Tuning a nanobody against a bacterial DUF86 domain-containing protein

The target was a bacterial DUF86 domain-containing protein: MAEHHLTLLLEMLGLLERYRRTISRADMDTDREAWLKVKAALEVSAQCAIDLAMELVARRRLGSPQTYRETFGMLARAGILEAGLARELEGWAGLRNVLVHLYTTLDLDRVHAALGETAALRSFHALAARELLHHRP

The starting nanobody, numbered sequentially along its chain: QVQLVESGGGLVQPGGSLRLSCAASRSISDVIYAGWYRQAPGKERESVASHYIPDFTYYADSVKGRFTISRDNAKNTVYLQMNSLKPEDTAVYYCTTFSGATSRFSWGQGTQVTVSS

A model of the two together, with the target as the first chain:
């Protein structure tokens, strides 16, 4: 389970970088396929981070979070995440909540900008891989 | 299939330097993630350094400030520059890559680094 989410997050990080380079902000207004690509990649990225955080909470026996945001806060209080990284990841959980509502008008400026704001996801992948998987032959 | 071959290991005195190379048999332009792991006798394999596209790097605390990962797409090679080497850096070092095109990891066979007087 952890290995699957770690692998999928890597795939998504590759797509986010590709879309950052190839899909303009203007494309999001006029090209439904481009919009769907960006939305889906961001949503799956955030969900992978949430699922990995829940695995870390369970592995460390930190309790039962009530919300996705709470999961990152629990890891910060336990000293597993630095407070700044946890705050950024809570922002990704917030973005995920916005993205899953199909009939909600999205702030496309913020959505497109998220393609370039992935440092927290990369930092978290490195941490989660270290904590959940140590052995790759 | 991508083959990875590590080189540059050997015996070095404490405080010395080595540069490890990981040569890929095909282009690495589609590689999203490259990493170096190490395994000392009787110990578990551990992550040493990681590079994520476009420019994020991660280092284990034990090597921060001493080791630098880099990659050269033109040469299809991933590097690990290892400075200020210590006896506890003695291990077999393995290179790995993750391809965005195939969604697969590749691993090298490893190169021995020995740090001793």
């Amino acid at each position: 389970m952890a290995e699957h989410h770690l692998t999928l997050l890597l795939e998504m990080l590759g797509l986010l970088e590709r879309y950052r380079r190839t899909i303009s902000r203007a494309d999001m207004d006029t090209d439904r396929e481009a919009w769907l690509k960006v939305k889906a990649a961001l949503e799956v990225s955030a969900q992978c981070a949430i699922d990995l955080a829940m695995e870390l909470v369970a592995r460390r026996r930190l309790g039962s979070p009530q919300t996705y945001r709470e999961t990152f806060g629990m890891l910060a209080r336990a000293g597993i995440l630095e407070a700044g990284l946890a705050r950024e990841l809570e922002g990704w959980a917030g973005l995920r909540n916005v993205l899953v509502h199909l009939y909600t008008t999205l702030d496309l400026d913020r959505v497109h900008a998220a393609l370039g704001e992935t440092a927290a996801l990369r930092s978290f992948h490195a941490l989660a891989a270290r904590e959940l998987l140590h052995h790759r032959p | 299939q991508v083959q990875l071959v590590e080189s540059g290991g050997g015996l070095v005195q404490p405080g010395g330097s080595l540069r490890l190379s990981c040569a890929a048999s095909r282009s690495i332009s589609d590689v999203i993630y490259a990493g170096w792991y190490r395994q000392a006798p009787g110990k578990e394999r551990e992550s040493v350094a990681s590079h994520y596209i476009p420019d994020f790097t991660y280092y284990a605390d034990s090597v921060k400030g001493r080791f630098t990962i880099s990659r050269d797409n033109a040469k299809n090679t991933v590097y690990l520059q290892m400075n200020s080497l210590k006896p506890e850096d003695t291990a077999v070092y393995y290179c790995t890559t993750f391809s965005g095109a195939t969604s697969r990891f590749s691993w090298g066979q490893g190169t021995q680094v020995t740090v001793s007087s």

All structures were computed, and every gain, loss or tie in binding was predicted rather than measured.

The first mutant combined I32L in CDR1 with F98Y in CDR3, and its probable effect on binding was a large impairment. In the starting design, I32 had rested on target G14, and F98 on target T7, L10 and E11. The mutant had no reliable modelled pose. Shifting a branch or adding a hydroxyl may have spoiled a close fit, but neither substitution could be blamed individually.

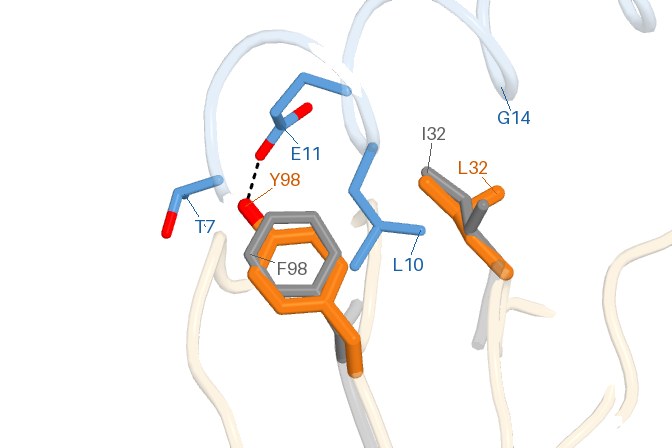
I32L and F98Y near target T7, L10, E11 and G14, with old side chains gray, new ones orange and target residues blue. These views use one predicted model apiece and draw its polar contacts as dashes; the text follows the consensus of the predictions, so the two can differ.

With I32V and Y33W, both in CDR1, predicted binding went up sharply. V32 kept the contact with target G14, and W33, like the tyrosine before it, lay against target L10. The partners were unchanged, so any explanation was an inference: valine may have fitted the helix more comfortably, or the broader indole may have covered the leucine better. The pair was carried forward in the incumbent, the best design so far.

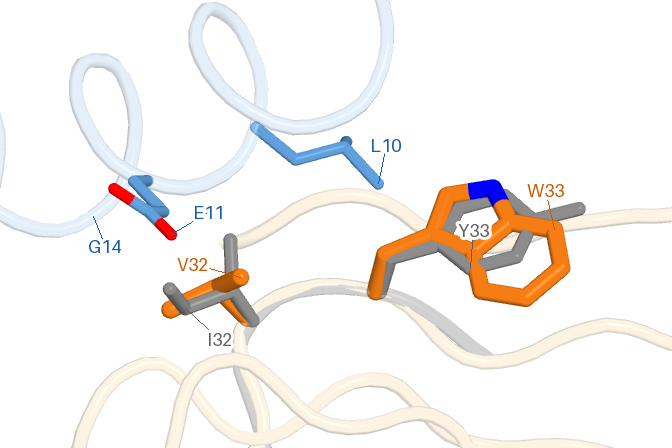
I32V and Y33W beside target L10, E11 and G14.

Binding after I53T and F56R in CDR2 was predicted to be much weaker. I53 had packed against target E17 and F56 against target R122 and S123, but the mutant could not be placed with confidence. Both substitutions made nonpolar side chains more polar, and both were discarded.

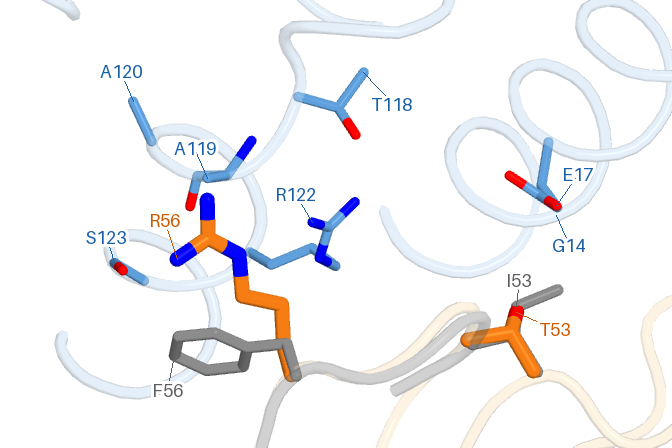
I53T and F56R overlaid on the earlier pose, near target E17, R122 and S123.

F56R alone also counted as a heavy loss for predicted binding, again without a trustworthy pose. It was therefore sufficient to do the damage, leaving the effect of I53T unknown. A phenyl ring can lie along an arginine side chain, whereas the replacement probably brought an unwelcome positive charge up to target R122.

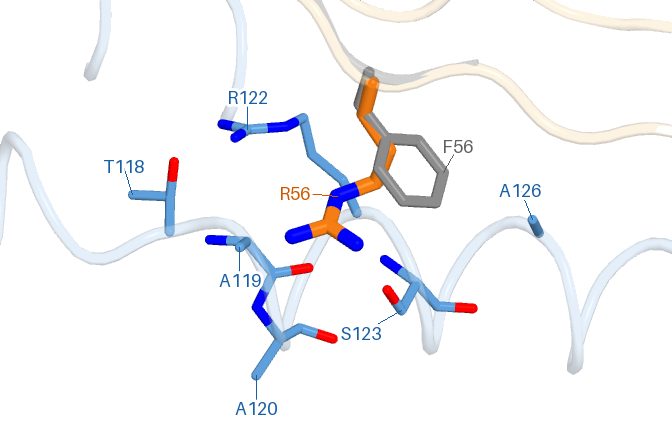
F56R overlaid on the earlier pose, near target R122 and S123.

With V32R in CDR1 and P54W in CDR2, engagement with the target likely faded severely. V32 had sat on target G14 and P54 on target E17, and no dependable pose emerged for their replacements. Glycine lets a partner approach a helix closely, so arginine may have been too bulky there. Tryptophan could also have crowded the interface or removed proline's restraint on the loop.

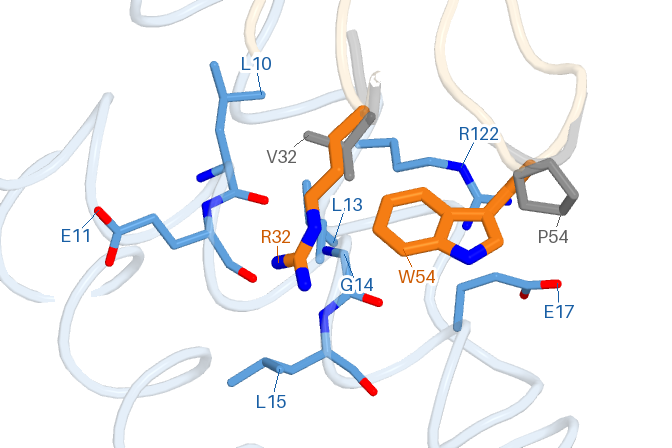
V32R and P54W overlaid on the earlier pose, near target G14 and E17.

Pairing V32N with Y52D in CDR2 produced a probable large impairment, with no credible pose. Y52 had packed against target L10, R122, H125 and A126, hydrogen bonding to H125 and the backbone of A126. A short, charged aspartate was unlikely to span that surface, although the polar asparagine facing target G14 may have contributed too.

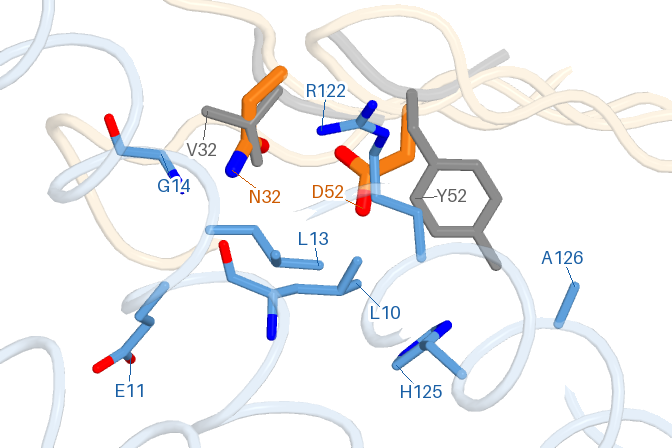
V32N and Y52D overlaid on the earlier pose, near target L10, G14, R122, H125 and A126.

With Y58S in CDR2 and S103L in CDR3, predicted binding went up. Y58 had leaned on target A126, whereas serine only grazed A126 and R130. At binder position 103, a hydrogen bond to target E11 gave way to packing against the same residue, plausibly because glutamate has a nonpolar stem that leucine can cover. The credit could not be divided, and both substitutions entered the incumbent.

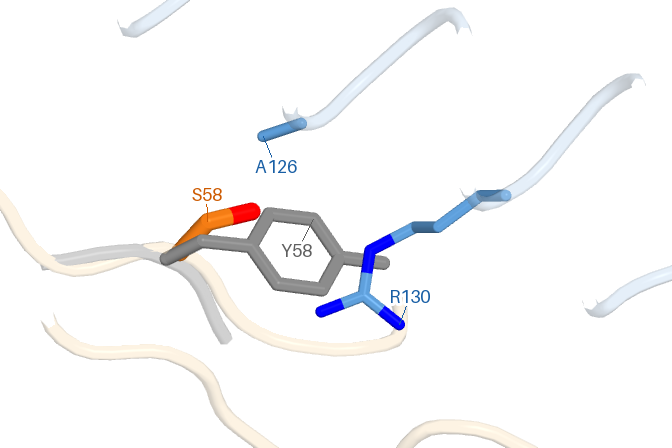
Y58S beside target A126 and R130.

Binding after V32G and P54A was predicted to be far weaker, and the mutant's placement was uncertain. Trimming these side chains presumably removed packing against target G14 and E17 while loosening both loops. This pair of positions had now fared badly when enlarged together and when shrunk together.

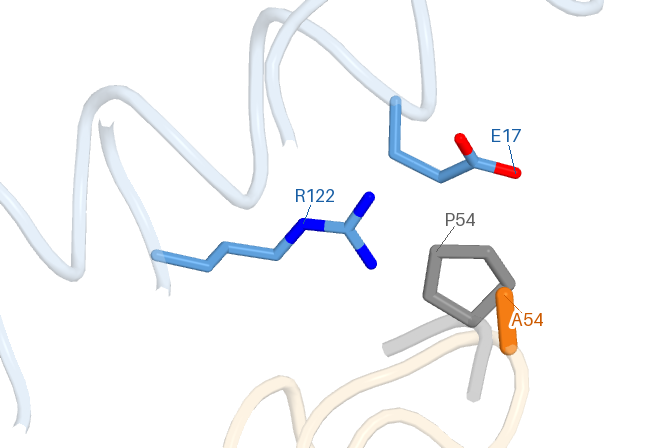
P54A overlaid on the earlier pose, near target E17 and R122.

G100L in CDR3 came out as a gain for predicted binding. Glycine had made no steady contact, while leucine packed against target E11, G14 and L15, apparently covering unused helix surface. Elsewhere, binder framework residue Y37 gained contact with target H135 and R136, and binder R45 formed a hydrogen bond to the backbone of H135. The whole nanobody may thus have settled differently. This mutant became the incumbent.

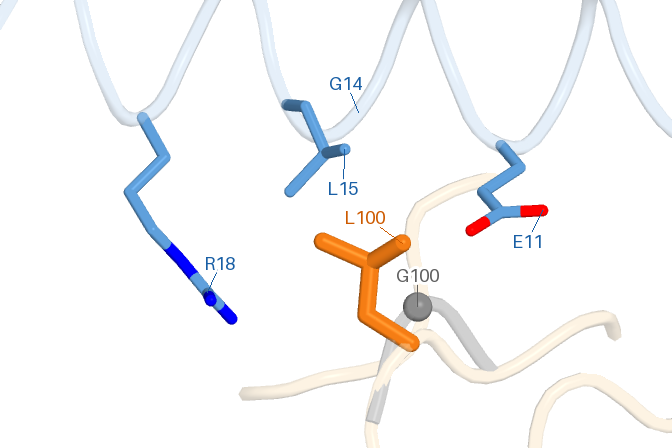
G100L beside target E11, G14, L15 and R18.

With Y59R in CDR2, engagement with the target likely remained about steady. Tyrosine and arginine alike only brushed target R130, which suggested that the position was too peripheral for a new charge to matter much. The incumbent kept Y59.

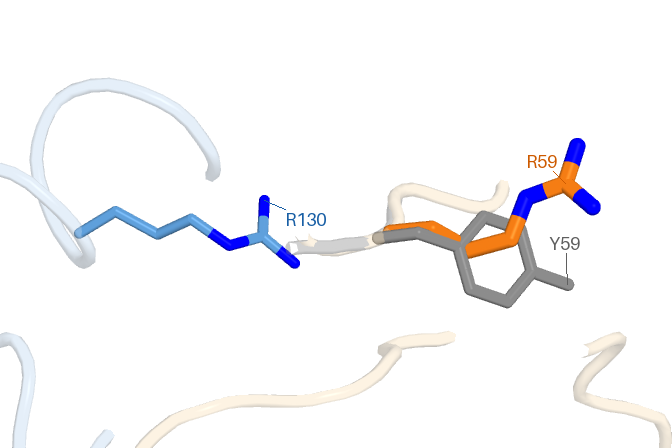
Y59R beside target R130.

Y52D together with L100H brought a probable large impairment and no convincing pose. The mutant gave up the tyrosine's broad contacts, which by now included target L13, and put a more polar ring where leucine had met target E11, G14 and L15. Both mutants carrying Y52D had fared poorly, which cast suspicion on it without isolating it.

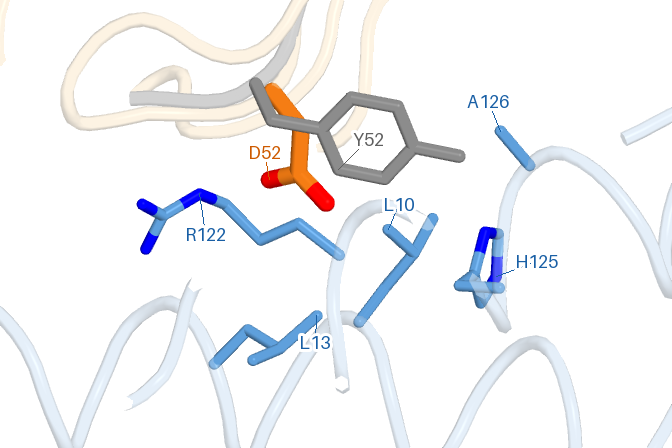
Y52D overlaid on the earlier pose, near target L10, L13, R122, H125 and A126.

With V32A and S58D, predicted binding went down. Alanine scarcely reached target G14. In the incumbent, S58 had come to hydrogen bond with target R130 through both side chain and backbone, and aspartate instead made a salt bridge to it and packed on target A126. Binder S47 gained a backbone hydrogen bond to R130, but binder Y37, R45 and S47 lost contacts with target H134 and H135. An attractive charge pair was evidently not enough to offset the other changes, and the mutant was dropped.

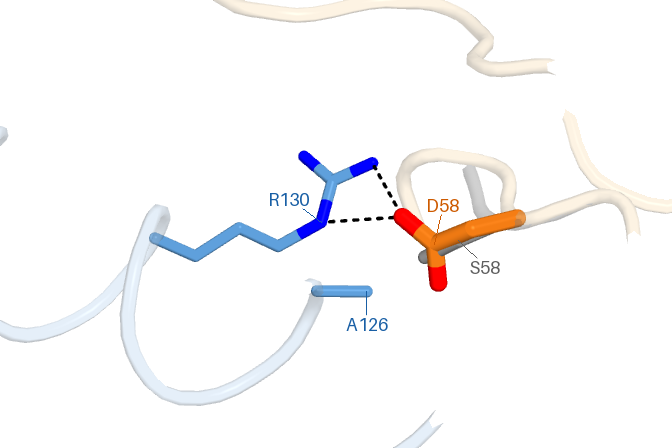
S58D beside target A126 and R130.

Binding after F98W was predicted to be weaker. Tryptophan touched the same target residues as phenylalanine: T7, L10 and E11. Binder V32 gained contact with target L10, and binder D55 formed a salt bridge with target R122. However, binder W33 lost target P137, and binder Y37 lost target H135 and R136. The larger ring may have nudged the nanobody away from the target's C-terminal tail, and F98 was retained.

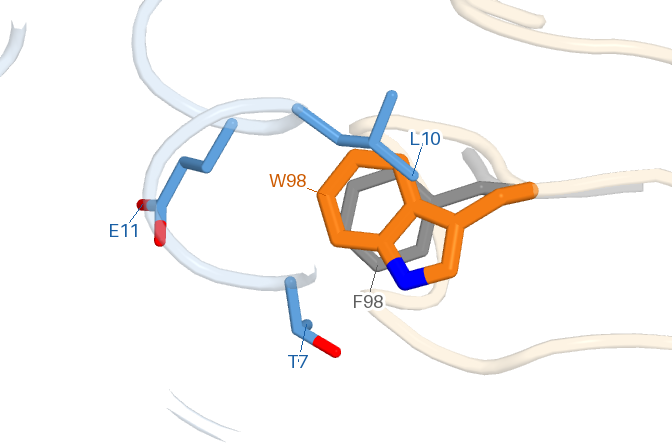
F98W beside target T7, L10 and E11.

W33Y with S58N counted as a loss for predicted binding. The restored tyrosine still met target L10 but lacked tryptophan's contact with target P137. Asparagine packed on target A126 and hydrogen bonded to R130, without the backbone bond that serine had made. Binder Y37, E44 and R45 also lost contacts with target H134 and H135. Either substitution could have loosened the hold on the tail, and neither was kept.

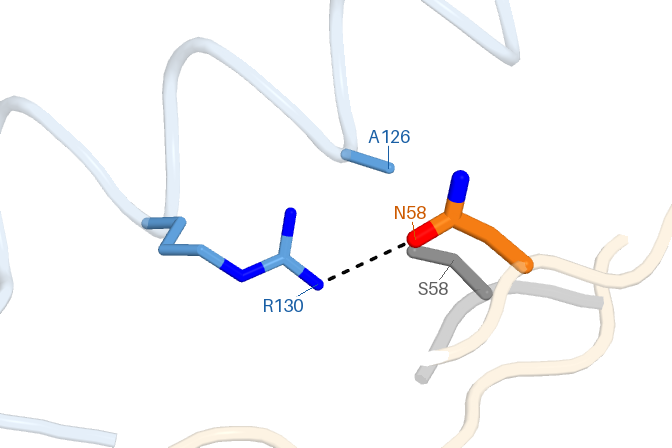
S58N beside target A126 and R130.

With Y52R and L103R, engagement with the target likely fell away steeply, and no reliable pose was found. Arginine at binder position 103 might have paired with target E11, but at position 52 it replaced a well-packed ring with a positive charge near target L10, L13 and R122. That was the more plausible culprit, though it was not tested alone.

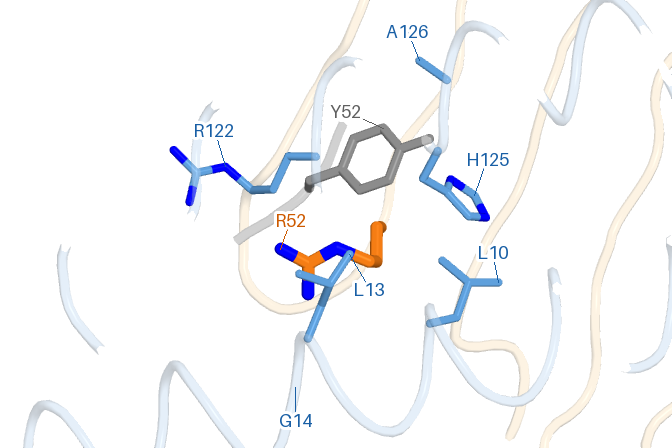
Y52R beside target L10, L13, R122, H125 and A126.

The best design overall carried I32V, Y33W, Y58S, G100L and S103L. It had a confidently modelled interface and was predicted to bind far better than the starting nanobody.

Its sequence was: QVQLVESGGGLVQPGGSLRLSCAASRSISDVVWAGWYRQAPGKERESVASHYIPDFTSYADSVKGRFTISRDNAKNTVYLQMNSLKPEDTAVYYCTTFSLATLRFSWGQGTQVTVSS

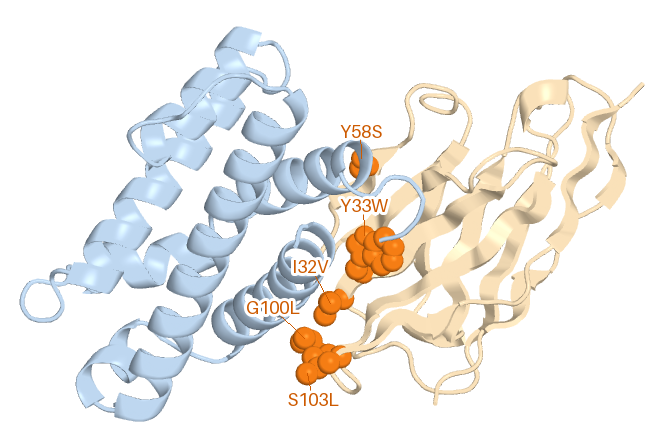
The final complex, with the target pale blue, the binder pale orange and side chains that differ from the start as orange spheres.

The predictions favored close, largely nonpolar packing against the target's helices. On the binder, that meant tyrosine at 52 to span target L10, L13, R122, H125 and A126, and phenylalanines at 56 and 98 against target R122 and L10, respectively. It also meant a compact valine at 32 over target G14, tryptophan at 33 reaching target L10 and P137, and leucines at 100 and 103 around target E11. Binder I53 and P54 stayed against target E17, and a small serine at 58 hydrogen bonded to target R130. Support for many of these choices came only from paired substitutions, and was clearest for F56, F98 and L100.

The predictions disfavored arginine at binder position 56, a larger ring at 98, and mutants that put either charge at 52. They also argued against giving up the framework's contacts with the target's tail, H134 to P137, since new salt bridges elsewhere did not rescue the mutants in which that hold slipped.